Nanobody swaps against a Comamonadaceae surface-adhesin protein E-like domain

Target, the surface-adhesin protein E-like domain-containing protein from a Comamonadaceae bacterium: MLAALALALGAGTVNAAAEWFTIVGDPRDPAVDTVQVDPTSIMGVGDLKLFKLRVNRQATRQNPRGVKFRSFESIAEVDCDRKAARYVRTQFYEAPLWQSSSTAVDYGTTTDSPMVFRAMEPNPADRIIRAVCTYR

Starting binder, a 119-residue nanobody (VHH): QVQLQESGGGLVQAGGSLRLSCAASGSFISNSIMGWYRQAPGKLRELVAAIFGMHSTKYADSVKGRFTISRDNAKNTVYLQMNSLKAEDTAVYYCNAQFYIGMRRAEYWGQGTQVTVSS

Predicted starting complex, target first:
């Protein structure tokens, strides 16, 4: 019974199913700063993990490479011992709530993409890292 | 498709050294978590060492101070330097890579290389 139920839900529907866990904000409100993590995206080895997150900002911002955005979705890596994370690849959206056209930036192994949040209260960085690093 | 090929295994006396190599096909290796695992007969596969980015590393307690993992992005290769080898290090060593292709998860394993440490 439990296995059958899990299989039905596991109709593995891809990223279409909303599996986002909300760290801060409200994912239905474009005017609210929102951060979500996908717990099913977490993979890695011990304290070294990769995961997906997405962020909505209440106003248009610009990254250091000149890309304007209202929201973004990223692959990030975290070192749970050092409690530090960085973006590996980010899809930036000019519209809020992860819609319409986007611009991708691939950071590779560069060090110019720390996961930090400015002008967001409560600041979500530590909460994101705790959530990813303690998830089982 | 990504392929991982291990090399550098063999027979070595206790106290000796070996350097394992894991060559990857494709450019994704530079933004992946690469790891070495080992499996001895009758035992579960266990983590030996892992690296992501250029410098974030993790080691099993049993190999700390003796083994060093490193990465050469120009050669798309990850290395495991194994020093002060002990009989209990005898195992098949497997390379593993975990990364994203776009926004999709991917994980690949090599075929393994035998390391045998004689007393």

The site lay mostly on target strands, where nonpolar M43, V45, L48, L50, I75 and V88 mixed with charged K52, E73, E77 and D79. At the start, the binder's CDR1 met target L50 and V88, CDR2 lay against L48 and E77, and CDR3 covered M43, K52 and I75. Numbering is sequential along each chain rather than by an antibody scheme. All structures and changes in binding were predicted computationally, and none was checked by measurement.

In step 1, F52W/K58V/F99T/Y100Q was expected to weaken binding greatly. The variant could not be placed reliably, so its contacts were unknown. It gave up binder K58's salt bridge to target D47 and the Y100 ring that lay against target M43, L50, K52 and I75. Either loss could have mattered, and the starting design remained the baseline.

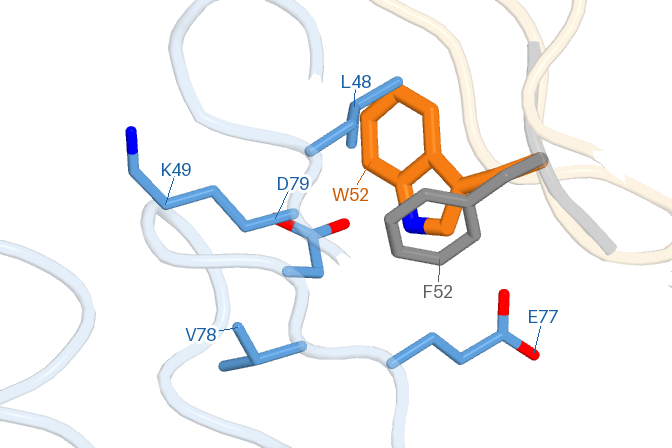
F52W, overlaid on the earlier pose near target L48, E77 and D79, with the old side chain gray, the new one orange and target residues blue. Each close-up shows one of several predicted models, with close polar atoms joined by dashes; the description keeps to bonds found in a majority of the models.

With M103W in step 2, the binder likely ranked above the baseline. In CDR3, methionine had touched target K52, E73 and I75. Tryptophan kept these, reached S74 and Q91, and added a backbone hydrogen bond to K52, although binder I33 lost target V45. The broad indole probably covered this strand surface more fully. The swap was carried forward.

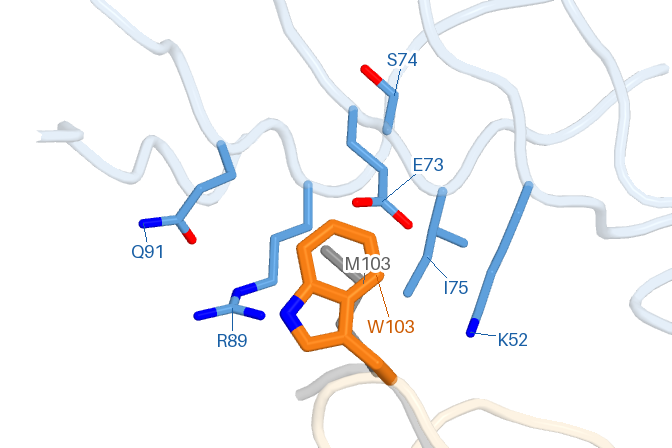
M103W beside target K52, E73, S74, I75 and Q91.

In step 3, predicted binding by the F52W/S56I/K58D/R104Y variant trailed the baseline by far, and it was dropped. No dependable pose emerged. K58D put a negative charge where lysine had paired with target D47, and tryptophan may have crowded binder F52's spot against target L48, L50 and E77, but neither swap was tested alone.

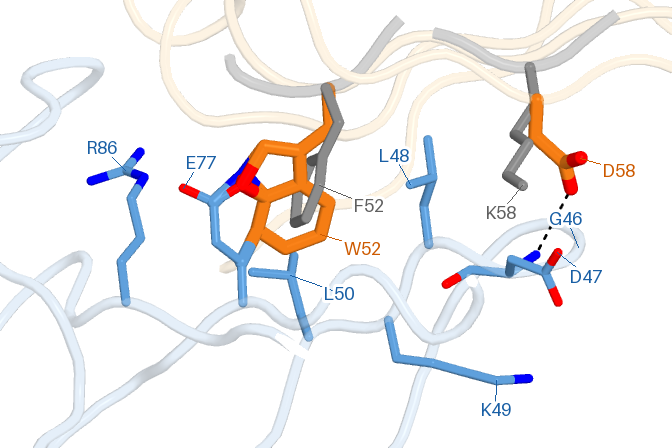
F52W and K58D near target D47, L48, L50 and E77.

In step 4, the binder bearing G53V/K58L/F99L/Y100F outperformed the baseline in the predictions and replaced it. In CDR2, V53 gained packing against target T109, and L58 traded the D47 salt bridge for nonpolar contact with target V45. In CDR3, L99 remained peripheral, while F100 lost tyrosine's hydrogen bond to the target S41 backbone but added packing against S41 and F51. Together, the new packing apparently outweighed the lost polar bonds.

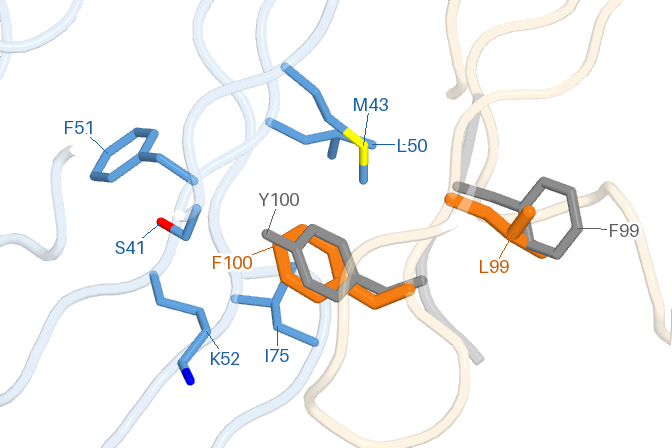
Y100F and F99L near target S41, M43, L50, F51 and I75.

Per the modelling, M54S/L99M in step 5 appeared neutral and was not kept. In CDR2, serine replaced methionine's packing against target E77 with hydrogen bonds, perhaps an even trade. Binder residue 99 only grazed the target in either form.

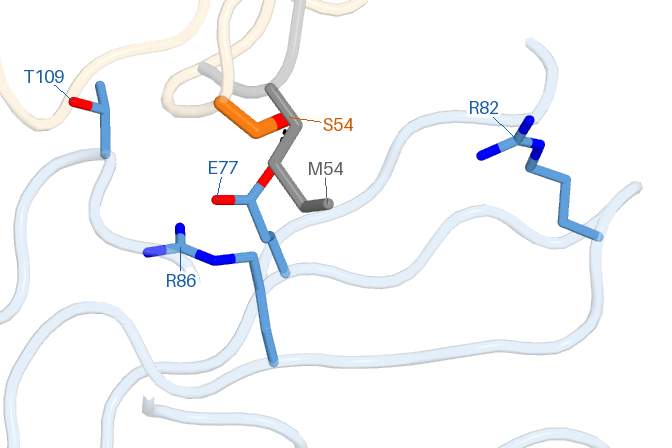
M54S near target E77, R82, R86 and T109.

In step 6, S30P/I33N/A50N/S56Y was predicted to disfavor complex formation strongly and was discarded. In CDR1, P30 made no lasting contact, and N33 kept target L50 but lost K49. In CDR2, N50 pressed on target V45, and Y56 exchanged a hydrogen bond to target D79 for contact with L48. Binder G102 also lost its backbone bond to target R89. Setting polar amides against leucine and valine plausibly contributed, since burying them is costly without bonding partners.

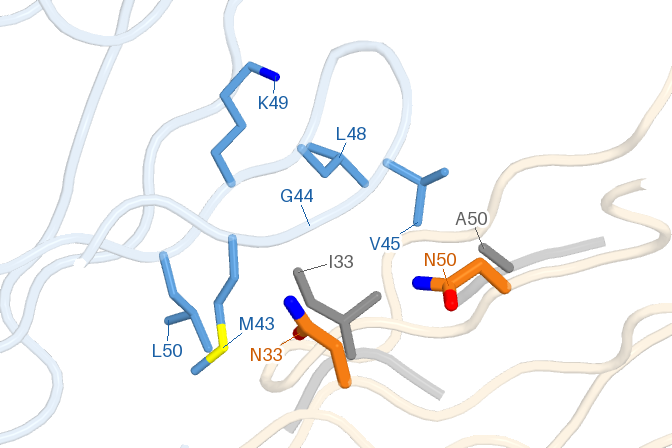
I33N and A50N near target V45, L48, K49 and L50.

In step 7, F52S/R105P was expected to improve binding greatly, and it became the baseline. Binder F52 had touched target L48, K49, L50 and E77, whereas serine kept only L48. In CDR3, proline retained target S41 and M43 but lost arginine's hydrogen bonds to the T40 and I42 backbone. The gains came elsewhere: binder I33 reached target L48, V53 made a backbone hydrogen bond to target E77, and M54 met target T109. A smaller residue 52 may have let CDR2 settle closer, and proline may have stiffened CDR3, but their shares could not be separated.

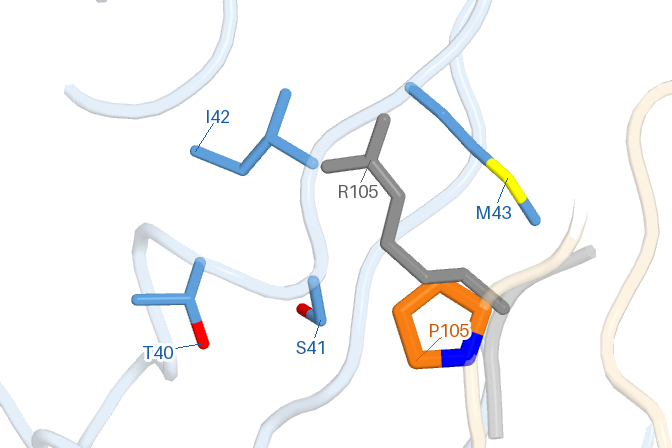
R105P beside target T40, S41, I42 and M43.

With M54S/S56N in step 8, the binder likely ranked alongside the baseline, which stood. S54 added a hydrogen bond to target E77 but lost packing against E77 and T109. Nearby, N56 bonded to target D79 and R82, where serine had made little contact. Such bonds compete with water, which may explain the lack of gain.

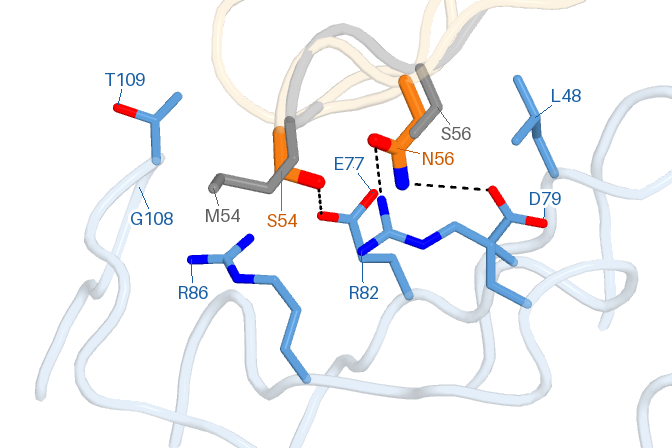
M54S and S56N near target E77, D79, R82 and R86.

In step 9, computed binding by the M54S/A106R variant resembled that of the baseline, and neither swap was retained. Serine again exchanged packing for a hydrogen bond to target E77. In CDR3, residue 106 merely brushed target M43 before and after.

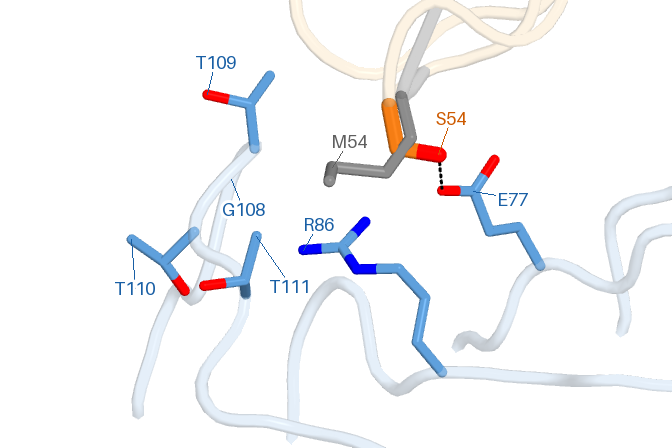
M54S near target E77, R86 and T109.

In step 10, the binder bearing S32L/I33M/L99W/P105R was predicted to underperform the baseline badly and was set aside. L32 held no stable contact, and M33 traded target K49 for G44. W99 reached from the margin onto target L50, I75 and V88, and R105 regained its bonds to the target backbone. However, binder S52, V53 and F100 lost packing against target L48, E77 and F51, respectively. The added bulk may have disturbed the existing fit.

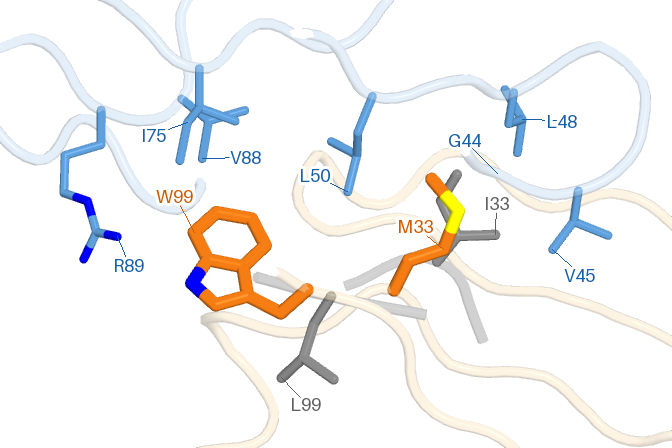
I33M and L99W near target G44, L48, L50, I75 and V88.

Per the calculations, S56N in step 11 appeared neutral, so the baseline held. Asparagine hydrogen-bonded to target D79, which serine had only skimmed, but the bond seemed to add little.

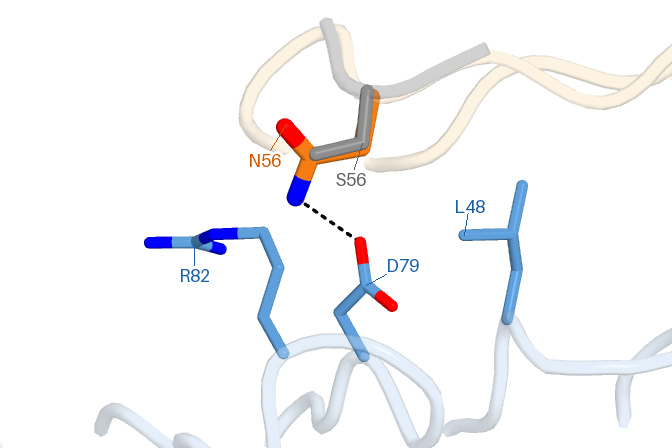
S56N near target L48, D79 and R82.

In step 12, M54S likely left modelled complex formation unaffected and was not adopted. Serine kept the backbone bond to target E77 and contact with R86, gained another bond to E77, and lost packing against E77 and T109. Methionine's bulk thus seemed replaceable here.

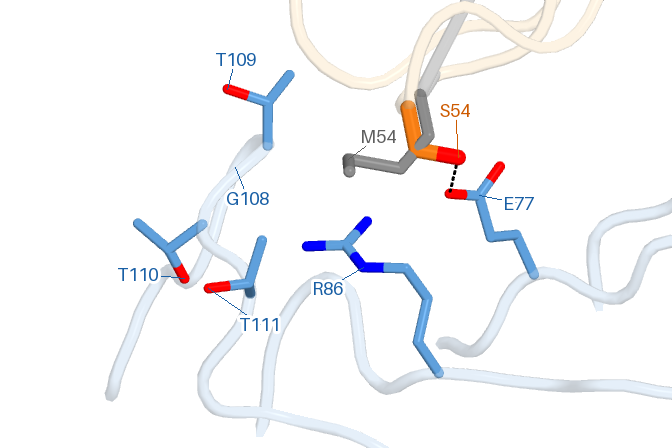
M54S beside target E77, R86 and the G108 to T111 loop.

In step 13, F100M/W103Y was expected to weaken binding and was dropped. M100 kept most of phenylalanine's neighbors but lost target K52. Y103 only grazed target K52 and E73, giving up tryptophan's backbone bond and broad packing. This suggested that a smaller ring could not stand in for the indole, although F100M may have shared the cost.

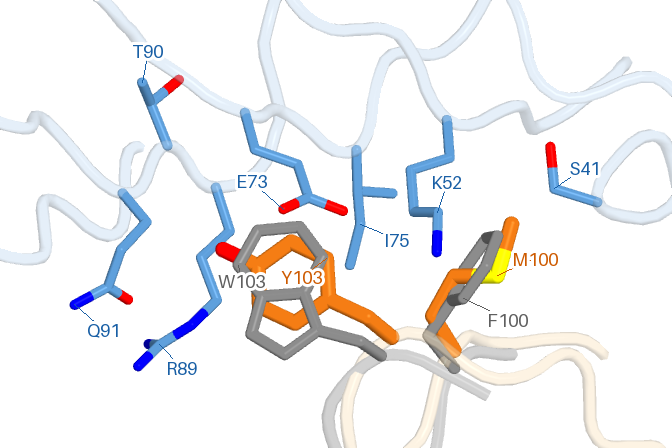
F100M and W103Y near target S41, K52, E73, I75 and Q91.

With A106R in step 14, the binder likely ranked level with the baseline, which was retained. Like alanine, arginine scarcely reached target M43, and its charge found no partner on the target.

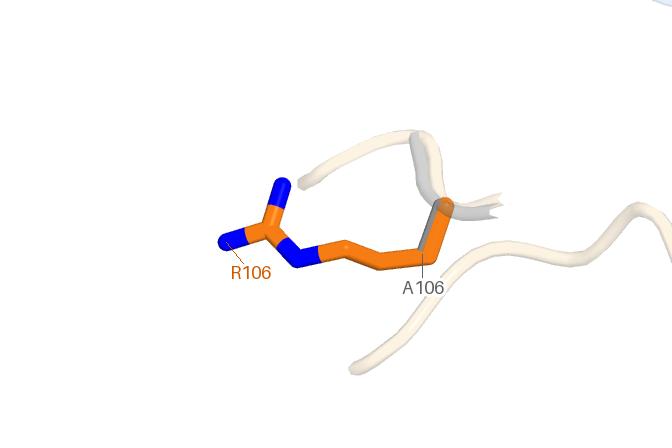
A106R, with no target residue close enough to be drawn.

In step 15, predicted binding by the V53R/M54L/L58K/W103M variant trailed that of the baseline, and it was not kept. R53 formed a salt bridge with target E77, and K58 formed others with target D79 and D81. Yet binder residues 53 and 54 lost their backbone bonds to E77, L54 retained only target T109, and M103 lost target S74 and Q91. The new charge pairs apparently did not make up for these losses, which included undoing step 2.

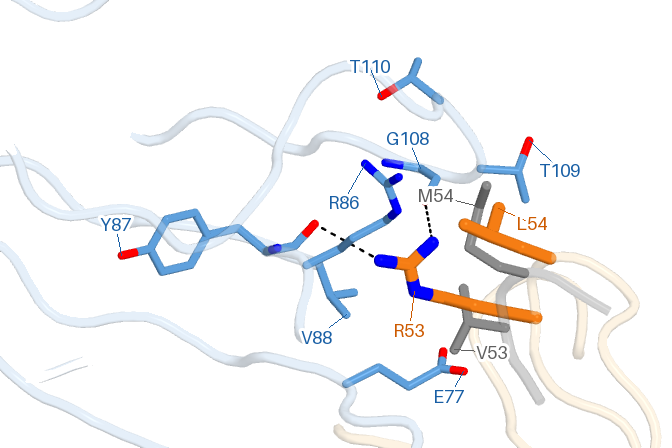
V53R and M54L near target E77, Y87, V88, G108 and T109.

In step 16, the binder bearing G102N performed like the baseline in the predictions, and glycine stayed. This CDR3 residue had lightly touched target I75 and R89, and asparagine made no persistent contact, so little seemed at stake.

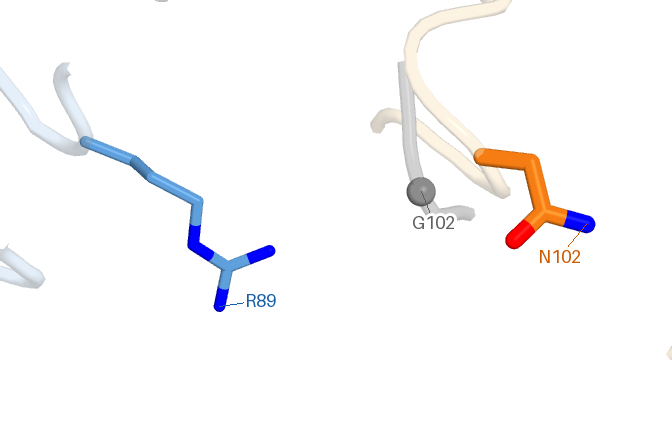
G102N near target R89.

Per the modelling, S32T/T57V in step 17 appeared to compromise binding and was discarded. In CDR1, residue 32 still only brushed target L50, while in CDR2, residue 57 lost its faint contact with target L48. These contacts did not explain the result. An indirect effect was possible, as binder N31 lost its hydrogen bond to target D106, and binder V53 and M54 changed partners.

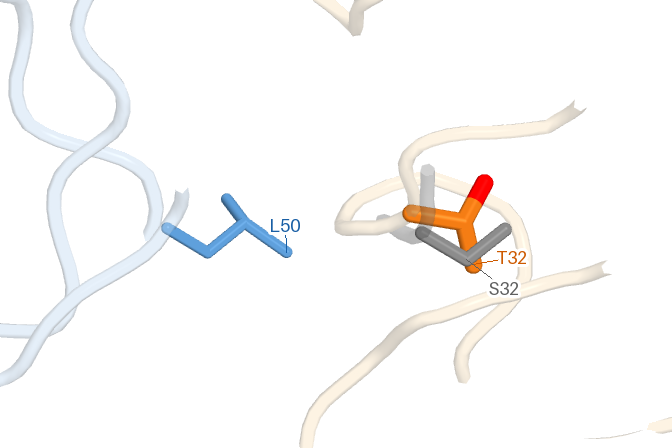
S32T near target L50.

The best design was the step 7 baseline, which carried F52S/G53V/K58L/F99L/Y100F/M103W/R105P and was predicted to bind far better than the start: QVQLQESGGGLVQAGGSLRLSCAASGSFISNSIMGWYRQAPGKLRELVAAISVMHSTLYADSVKGRFTISRDNAKNTVYLQMNSLKAEDTAVYYCNAQLFIGWRPAEYWGQGTQVTVSS

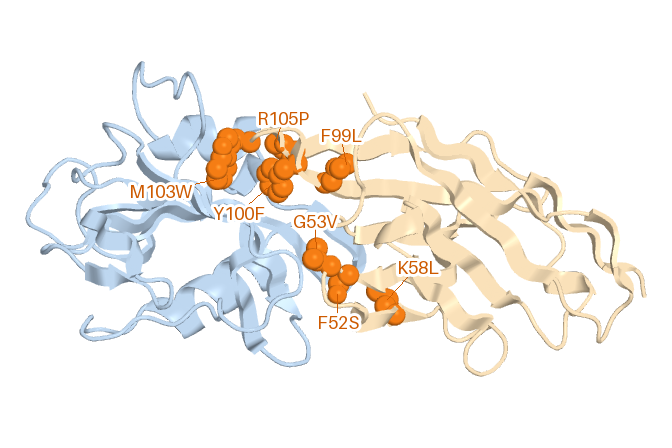
The whole final complex, with the target pale blue, the binder pale orange and side chains that differ from the start as orange spheres.

Against this target, the predictions favored large aromatics in CDR3: W103 across target K52, E73, S74, I75 and Q91, and F100 against target M43, L50 and I75. Binder Q98 bonded to the target G44 backbone, and P105 lay against target S41 and M43. In CDR2 they favored a small S52, a nonpolar L58 against target L48, and V53 with methionine or serine at 54, both positions making backbone bonds to target E77. In CDR1, nonpolar I33 covered target L48 and L50, and polar N31 bonded to target D106. Of the retained swaps, only M103W was tested alone.

The predictions disfavored combinations that put tryptophan at binder position 52 or 99, set asparagines at 33 and 50, or removed W103. Extra side-chain hydrogen bonds from 54 and 56 brought no predicted gain, and new salt bridges did not rescue a design that gave up packing and backbone bonds.